# Step log: a nanobody against a bacterial nucleic acid-binding protein

The target was a bacterial nucleic acid-binding protein, possibly one domain of a longer chain. The site poses a mixed chemical problem. Acidic residues (D77, D80, E83, D102, E104, E107) lie close to basic ones (R106, R153, R159, K163), with nonpolar L78, L103, F151, P154 and L156 among them. A binder therefore has to cover greasy side chains while placing each charge beside its opposite.

Target sequence: MGTENVDRPAVADAGPLIHLHEVDALDQLGLFETLLVPKVVWQEATTAGRVPAAALRRLESVRQVDDPPAEQAVSFDLLDAGERACLRLCRHERIGLFLTDDLEAREAAQKEGIRPVGSLGIVLRANREGRLTKQTARRTLEALRDQSTLFVRPALVSRVIAKLKNG

The binder was a nanobody, a single antibody domain whose three loops, CDR1 to CDR3, usually make most of the contact. Residues are numbered sequentially along each chain shown, not by an antibody scheme.

Starting nanobody: QVQLVESGGGLVQAGGSLRLSCAASGFDFDVWRMEWYRQAPGKEREGLALIYTDGHGTRYADSVKGRFTISRDNAKNTVYLQMNSLKPEDTAVYYCNVAELTEDGYVLKYWGQGTQVTVSA

Backbone model:
Amino acid sequence: MGTENVDRPAVADAGPLIHLHEVDALDQLGLFETLLVPKVVWQEATTAGRVPAAALRRLESVRQVDDPPAEQAVSFDLLDAGERACLRLCRHERIGLFLTDDLEAREAAQKEGIRPVGSLGIVLRANREGRLTKQTARRTLEALRDQSTLFVRPALVSRVIAKLKNG
Amino acid sequence: QVQLVESGGGLVQAGGSLRLSCAASGFDFDVWRMEWYRQAPGKEREGLALIYTDGHGTRYADSVKGRFTISRDNAKNTVYLQMNSLKPEDTAVYYCNVAELTEDGYVLKYWGQGTQVTVSA
Repeated sequence: MGTENVDRPAVADAGPLIHLHEVDALDQLGLFETLLVPKVVWQEATTAGRVPAAALRRLESVRQVDDPPAEQAVSFDLLDAGERACLRLCRHERIGLFLTDDLEAREAAQKEGIRPVGSLGIVLRANREGRLTKQTARRTLEALRDQSTLFVRPALVSRVIAKLKNG
Repeated sequence: QVQLVESGGGLVQAGGSLRLSCAASGFDFDVWRMEWYRQAPGKEREGLALIYTDGHGTRYADSVKGRFTISRDNAKNTVYLQMNSLKPEDTAVYYCNVAELTEDGYVLKYWGQGTQVTVSA
């Protein structure tokens, strides 16, 4: 079990922002009381035309923040600038929850004791906290598999669907 | 059982080329992401390249961009690393791996035994 307050604030990279938007589930980020988005990630998610900036601004929990200073080097051979900024921010602010869909970023977070959560996990948490019915969560998970740019194994989606709760 | 077997290593002079192969079995090769790593003596493992299941998406470490190419042949359940313009600093044991995302959101990796590449000056 992690510390009581480490999992409340979270840092997000571009993947979950883009993928949840692609399936009309961006509002499920309201699950998090505070969601920090480094400037480089915000620019990646919005400048490429993937997520309208207005959609992110409507989310009260989302805060664009300056990129952390590079003085704490994080050595990740296959990570991009946004993923590196997110991990540095997690370390600098002692945040234990990192929203990412990238496998290399997840592994890097794991090595540092930071919990990775992807788009599938966000939908599952929304269902378990009563924000989404089982039927809506299932349709959202299927859309992530079939209609979004998320790279995910179909068998994993099936296993996540099996964990959904009625209510 | 996941099995990964690397081959194609050997001794090569600087400037030369080698092609590594990784034969895979025991999982659905078409739906997994495959990677190449290397480890030089006294150093941590270094990620070099990855390839998505359809062979169209790739990512490379800066140290090998333009010199190394990852590819896959789904019919043979094999991933390849073409290494050109080799340098003495490329001397290492080369590993392939496959990564699985668990339902709890953590990454598990399965590794081959590795193949030695030695680049002489």

In the starting model, binder R33 and R59 paired with target acids, L101 sat among L103, R106 and L156, and Y52 lay against F151. All structures and binding outcomes here are computer predictions; none was measured in a laboratory. Each step was compared with the running best, which at first was the starting design.

**Step 1.** The mutations were L101F/T102A, neighbours in CDR3. The pair ranked far worse, and the running best stayed as it was. L101 had packed against target L103, R106 and L156, while T102 had only grazed L156. The mutant had no reliable predicted placement, so there were no new contacts to compare. The larger, aromatic F may have fitted poorly where L had sat, but the pair was not separated.

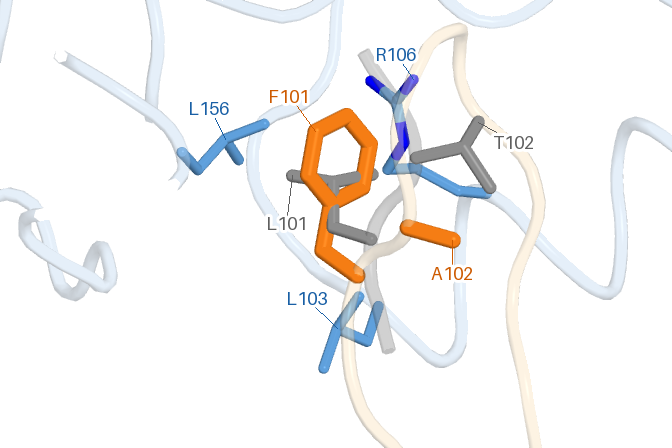
L101F/T102A in CDR3, with the old side chain in gray, the new one in orange and target residues L103, R106 and L156 in blue. Here and below, any dashes link polar atoms that lie close in one sampled model; the text goes by what most predictions agree on, which may be fewer bonds.

**Step 2.** The mutations were A99L/Y106Q, both in CDR3. Together they were predicted to be helpful, and the double mutant became the running best. A99 had scarcely reached L103; L99 packed against L103 and E104. Y106 gave up its packing on Q110 and P116, and Q106 made only slight contact with Q110. R33 also lost its salt bridge with E104 but kept the one with D102. The added nonpolar surface of L99 may have outweighed these losses, though neither mutation was tested alone.

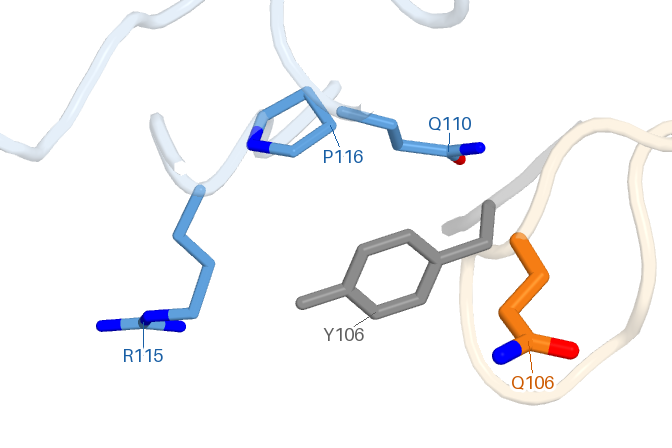
Y106Q in CDR3, shown with target residues Q110, R115 and P116.

**Step 3.** The mutation was D54->E in CDR2. It was predicted to be harmless, ranking about level with the running best, which was kept. Neither D54 nor E54 held a steady contact with the target, and the two side chains carry the same charge. That probably explains the small effect, even though R33 regained packing on L103.

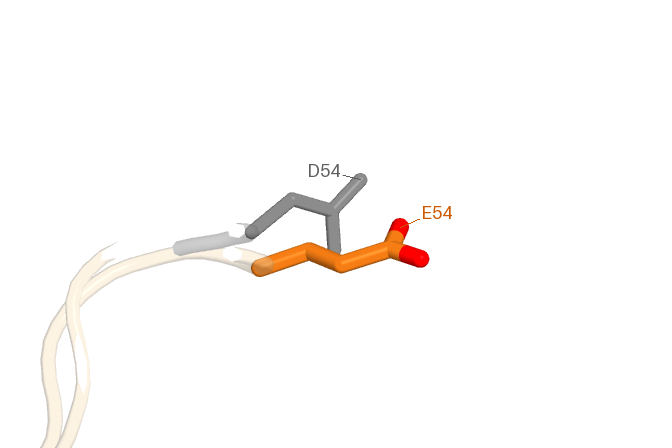
D54->E in CDR2, where no target residue is close enough to be drawn.

**Step 4.** The mutations were Y52M/L99A, one in CDR2 and one in CDR3. Predicted affinity fell, and the running best was retained. M52 still packed on F151, but A99 shrank back to a slight touch on L103 and lost E104. A new salt bridge from binder E100 to R153 did not make up the difference. The lost bulk at 99 is a plausible cause, but the loss of an aromatic ring at 52 could also have contributed.

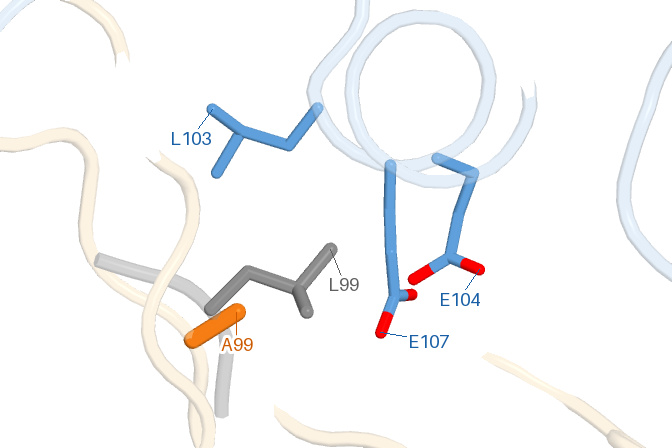
L99A in CDR3, shown with target residues L103, E104 and E107.

**Step 5.** The mutation was Y52->K in CDR2. This single change ranked worse and was not carried forward. Y52 had packed on F151, whereas K52 held no steady contact with the target. Exchanging an aromatic side chain for a charged, flexible one beside nonpolar F151 probably cost more than it returned. L99 also lost its packing on E104.

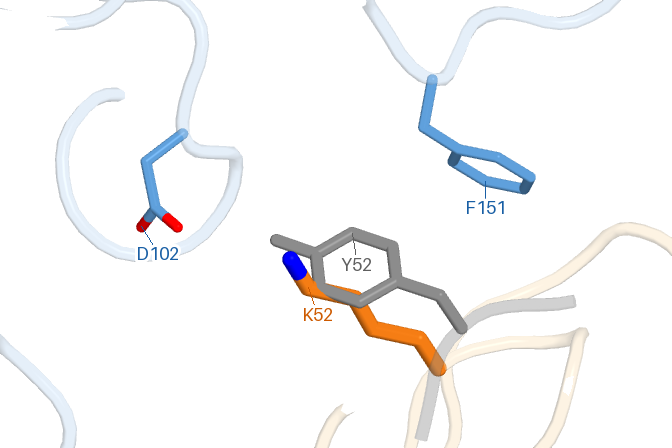
Y52->K in CDR2, shown with target residues D102 and F151.

**Step 6.** The mutations were Y52G/V107I, in CDR2 and CDR3. The pair was predicted to be harmful, so the running best did not change. G52 has no side chain and lost the contact with F151. I107 kept the backbone H-bond to Q110 and packed more widely than V107, adding L103 and Q110 to R106 and E107. The empty space at 52 is the likelier problem, in line with the previous step, but I107 was not tested alone.

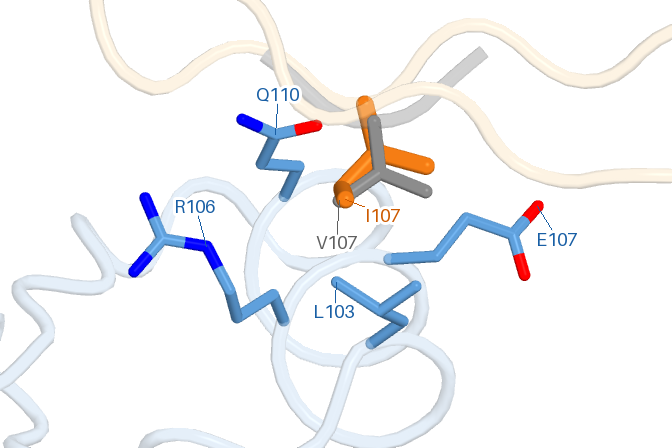
V107I in CDR3, shown with target residues L103, R106, E107 and Q110.

**Step 7.** The mutations were G47N/L101D, the first in the framework and the second in CDR3. Ranking worse than the running best, they were dropped. N47 packed on F76 instead of lightly touching D77 and L78. D101 gained salt bridges with R106 and R153, and kept its packing on L103 and L156 and its backbone H-bond to R153. Even so, L99 and E35 lost their packing on E104. Burying a charge near L103 and L156 may have offset the new salt bridges, though N47 could share the blame.

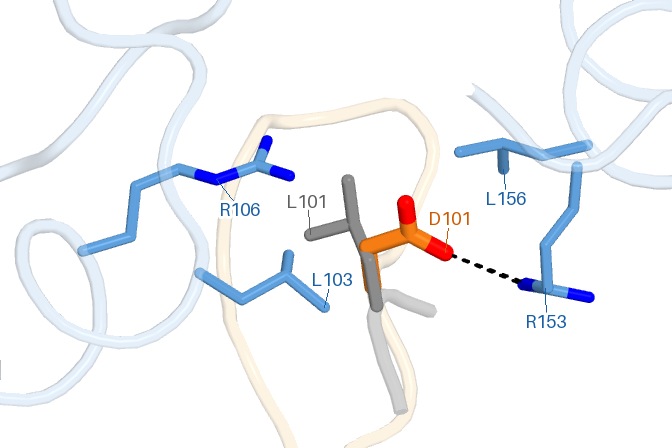
L101D in CDR3, shown with target residues L103, R106, R153 and L156.

**Step 8.** The mutation was T53->P in CDR2. Predicted affinity rose, and P53 joined L99 and Q106 in the running best. T53 had packed on F151, and P53 did the same, with no other contact clearly changed. The contacts therefore do not explain the gain.

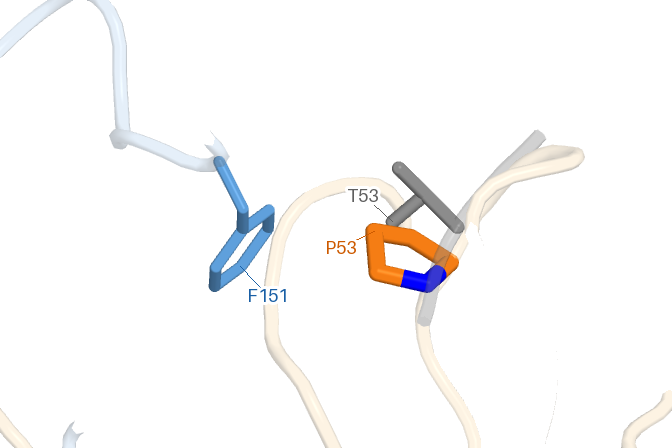
T53->P in CDR2, shown with target residue F151.

**Step 9.** The mutations were V31A/G47D, in CDR1 and the framework. The result ranked far worse, leaving the running best in place. A31 touched F151 and R153 as lightly as V31 had. D47 packed on L78 but came close to E104, which has the same charge. That repulsion may have contributed, and Y37 lost its H-bond to E104, but the two mutations were not separated.

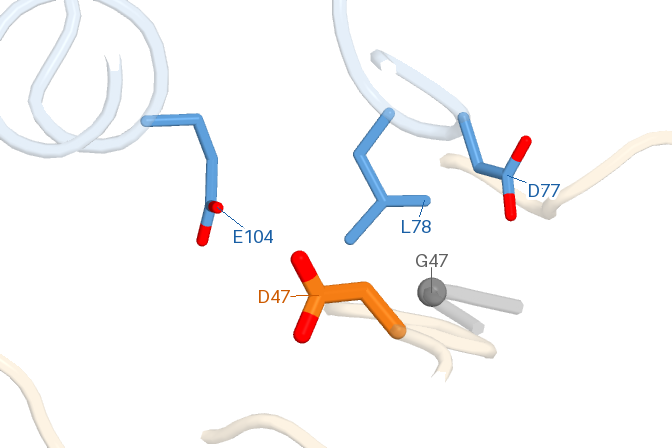
G47D in the framework, shown with target residues D77, L78 and E104.

**Step 10.** The mutations were V31D/K109R, in CDR1 and CDR3. They were predicted to be helpful together, and both entered the running best. D31 packed on P154, where V31 had only brushed F151 and R153. R109 kept the salt bridges that K109 had made with E104 and E107, as expected when positive charge is conserved. Which mutation brought the gain remains open.

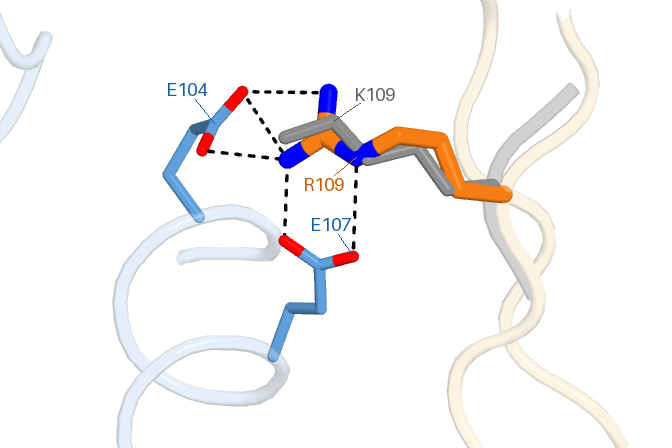
K109R in CDR3, shown with target residues E104 and E107.

**Step 11.** The mutation was L50->F in CDR2. It ranked about the same, and the running best was left unchanged. F50 kept the packing on L78 and added E104, while R59 gained a salt bridge with D80 and H56 lost its packing on F151. Both L and F are nonpolar, which may be why L78 accepted either.

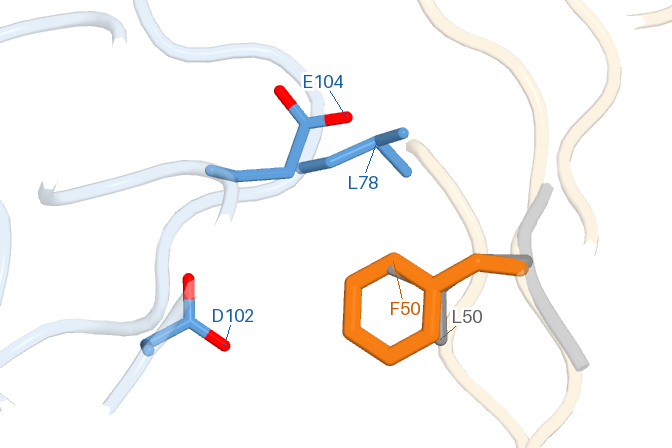
L50->F in CDR2, shown with target residues L78, D102 and E104.

**Step 12.** The mutation was E46->K in the framework. Despite reversing a charge, it was predicted to be harmless, and the running best stood. E46 had no steady contact, and K46 only grazed S75 and D77. Its positive charge suits D77 in principle, but no salt bridge formed, which fits the lack of effect.

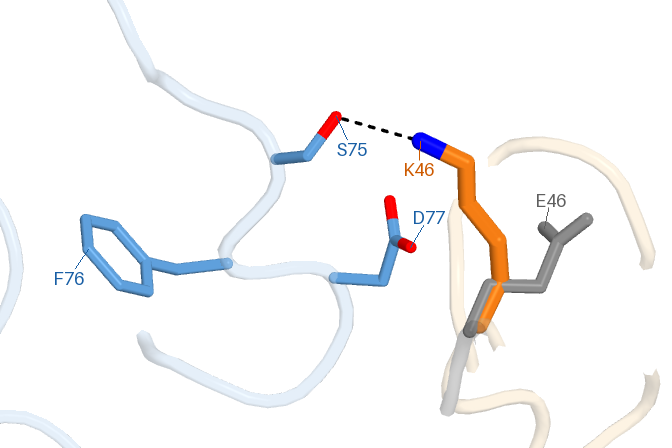
E46->K in the framework, shown with target residues S75, F76 and D77.

**Step 13.** The mutation was L50->K in CDR2. Predicted affinity fell, and the mutation was set aside. K50 formed a salt bridge with E104 but lost the packing on L78. R33 exchanged its salt bridge with D102 for one with E104, and Y37 lost its H-bond to E104. The new charge pair probably did not repay the lost nonpolar contact and the disturbed neighbours.

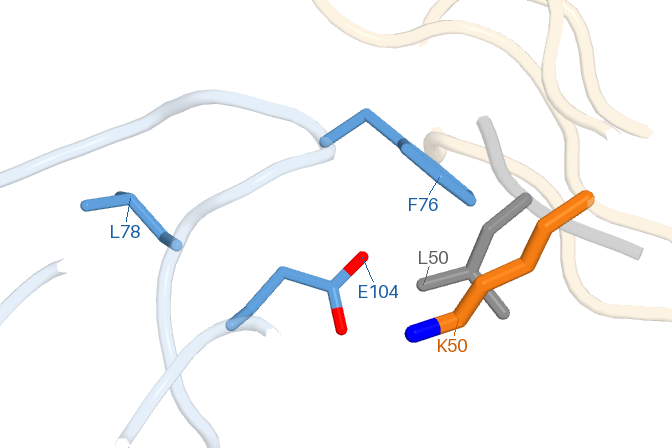
L50->K in CDR2, shown with target residues F76, L78 and E104.

**Step 14.** The mutations were L101F/D104E, both in CDR3. The pair ranked worse, and the running best was kept. F101 still packed on L103, R106 and L156 but lost the backbone H-bond to R153. E104 of the binder made only slight contact with K163, where D104 had formed a salt bridge. The charge was unchanged, so the longer side chain may have suited that spot less well; the share due to F101 is unknown.

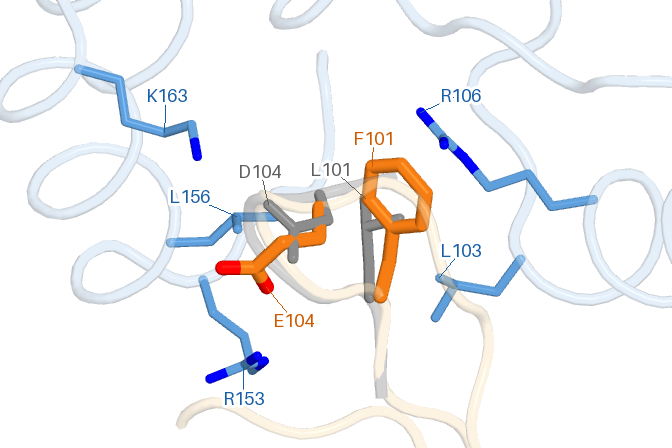
L101F/D104E in CDR3, shown with target residues L103, R106, R153, L156 and K163.

**Step 15.** The mutations were V107Q/R109K in CDR3. They were predicted to be strongly harmful and were rejected. V107 had packed on R106 and E107 and made a backbone H-bond to Q110; R109 had bridged E104 and E107. The model could not place the mutant reliably. K109 had served in earlier running bests, so suspicion falls on polar Q107, without proof.

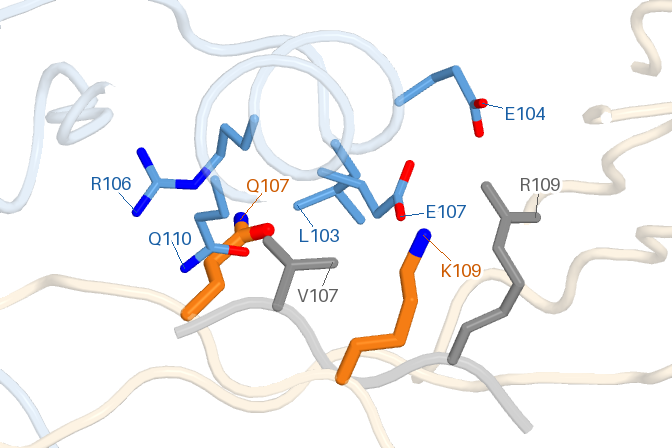
V107Q/R109K in CDR3, shown with target residues L103, E104, R106, E107 and Q110.

**Step 16.** The mutations were D31L/P53E, in CDR1 and CDR2. Together they ranked worse, so the running best persisted. L31 touched R153 and P154 only lightly, whereas D31 had packed on P154. E53 still packed on F151. Y52 gained an H-bond to D102, but R33 and H56 lost their packing on F151. The weaker contact at 31 is one possible reason; the pair leaves it unsettled.

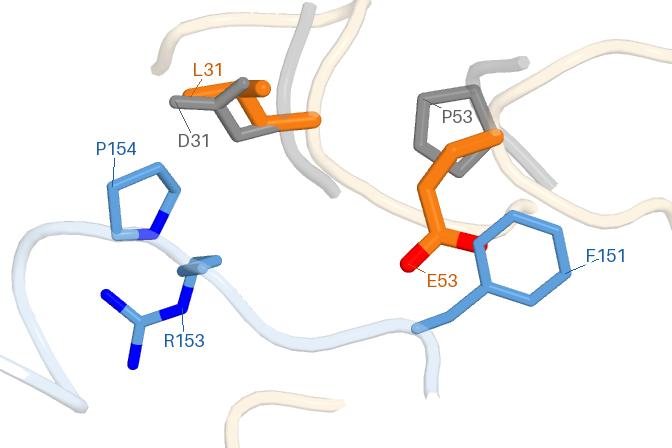
D31L/P53E in CDR1 and CDR2, shown with target residues F151, R153 and P154.

**Step 17.** The mutation was P53->Q in CDR2. It was predicted to make little difference, and P53 was retained. Q53 still packed on F151. Y52 again gained an H-bond to D102, while R33 and H56 again lost their packing on F151. Keeping contact with F151 may have been enough to hold the ranking level.

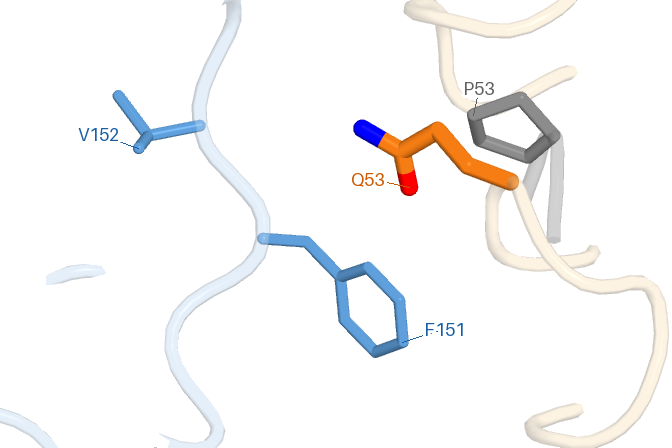
P53->Q in CDR2, shown with target residues F151 and V152.

**Step 18.** The mutations were Y52W/V107D, in CDR2 and CDR3. The pair ranked far worse, and the running best was unchanged. Y52 had packed on F151, and V107 on R106 and E107. No dependable placement emerged for the mutant. D107 would bring negative charge near E107 in place of a nonpolar side chain, a likely difficulty, but W52 was not tested separately.

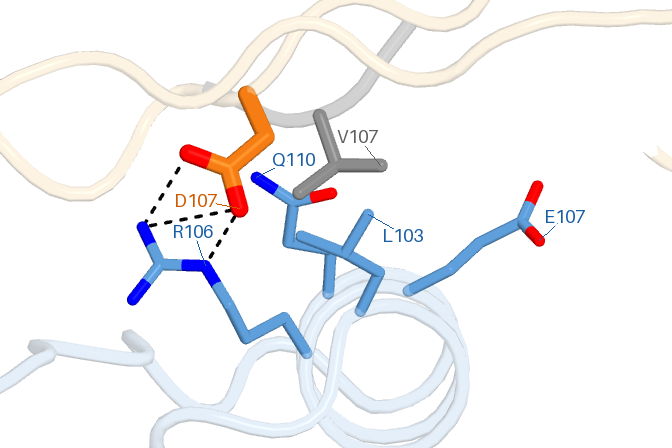
V107D in CDR3, shown with target residues L103, R106, E107 and Q110.

The overall best was therefore the design from step 10, carrying V31D, T53P, A99L, Y106Q and K109R. It ranked far better than the start, with a confidently predicted interface.

Final nanobody: QVQLVESGGGLVQAGGSLRLSCAASGFDFDDWRMEWYRQAPGKEREGLALIYPDGHGTRYADSVKGRFTISRDNAKNTVYLQMNSLKPEDTAVYYCNVLELTEDGQVLRYWGQGTQVTVSA

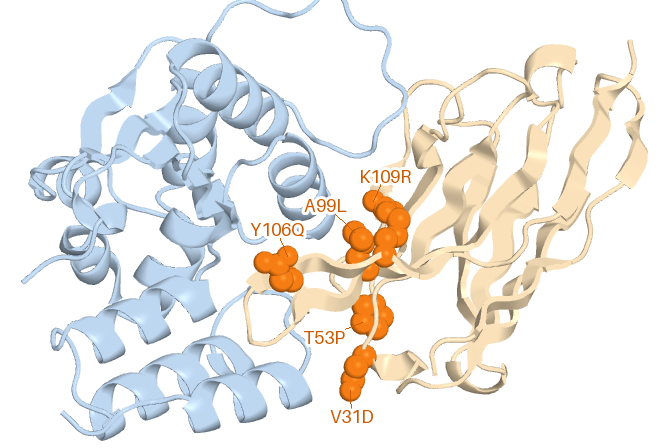
The whole final complex, with the target in pale blue, the binder in pale orange and the side chains that differ from the start as orange spheres.

**What this target wants from a binder.** The predictions favor a nonpolar core bordered by matched charges. Position 52 should keep Y against F151: K failed alone, and G, M and W all appeared in losing pairs. Position 50 should be nonpolar against L78, where L and F ranked alike and K ranked worse. In CDR3, L is favored at 101, since F and D appeared only in losing pairs, and V at 107, where Q and D accompanied the largest losses. L at 99 is also favored, though its evidence comes from paired mutations.

Around this core, position 109 should be positive to meet E104 and E107; R and K both formed those salt bridges. R33 and R59 also faced target acids, and D104 faced K163, but the arginines were never mutated and D104 changed only alongside L101. At 53, P ranked above T and level with Q. D at 31 looks favorable beside P154, with its own share unproven. Positions 46 and 54 tolerated the changes tried. Best avoided are a charge in place of nonpolar contact at 50 or 52, and, more tentatively, polar or acidic side chains at 107 and substitutions at G47. New salt bridges did not reliably compensate for disturbing the core.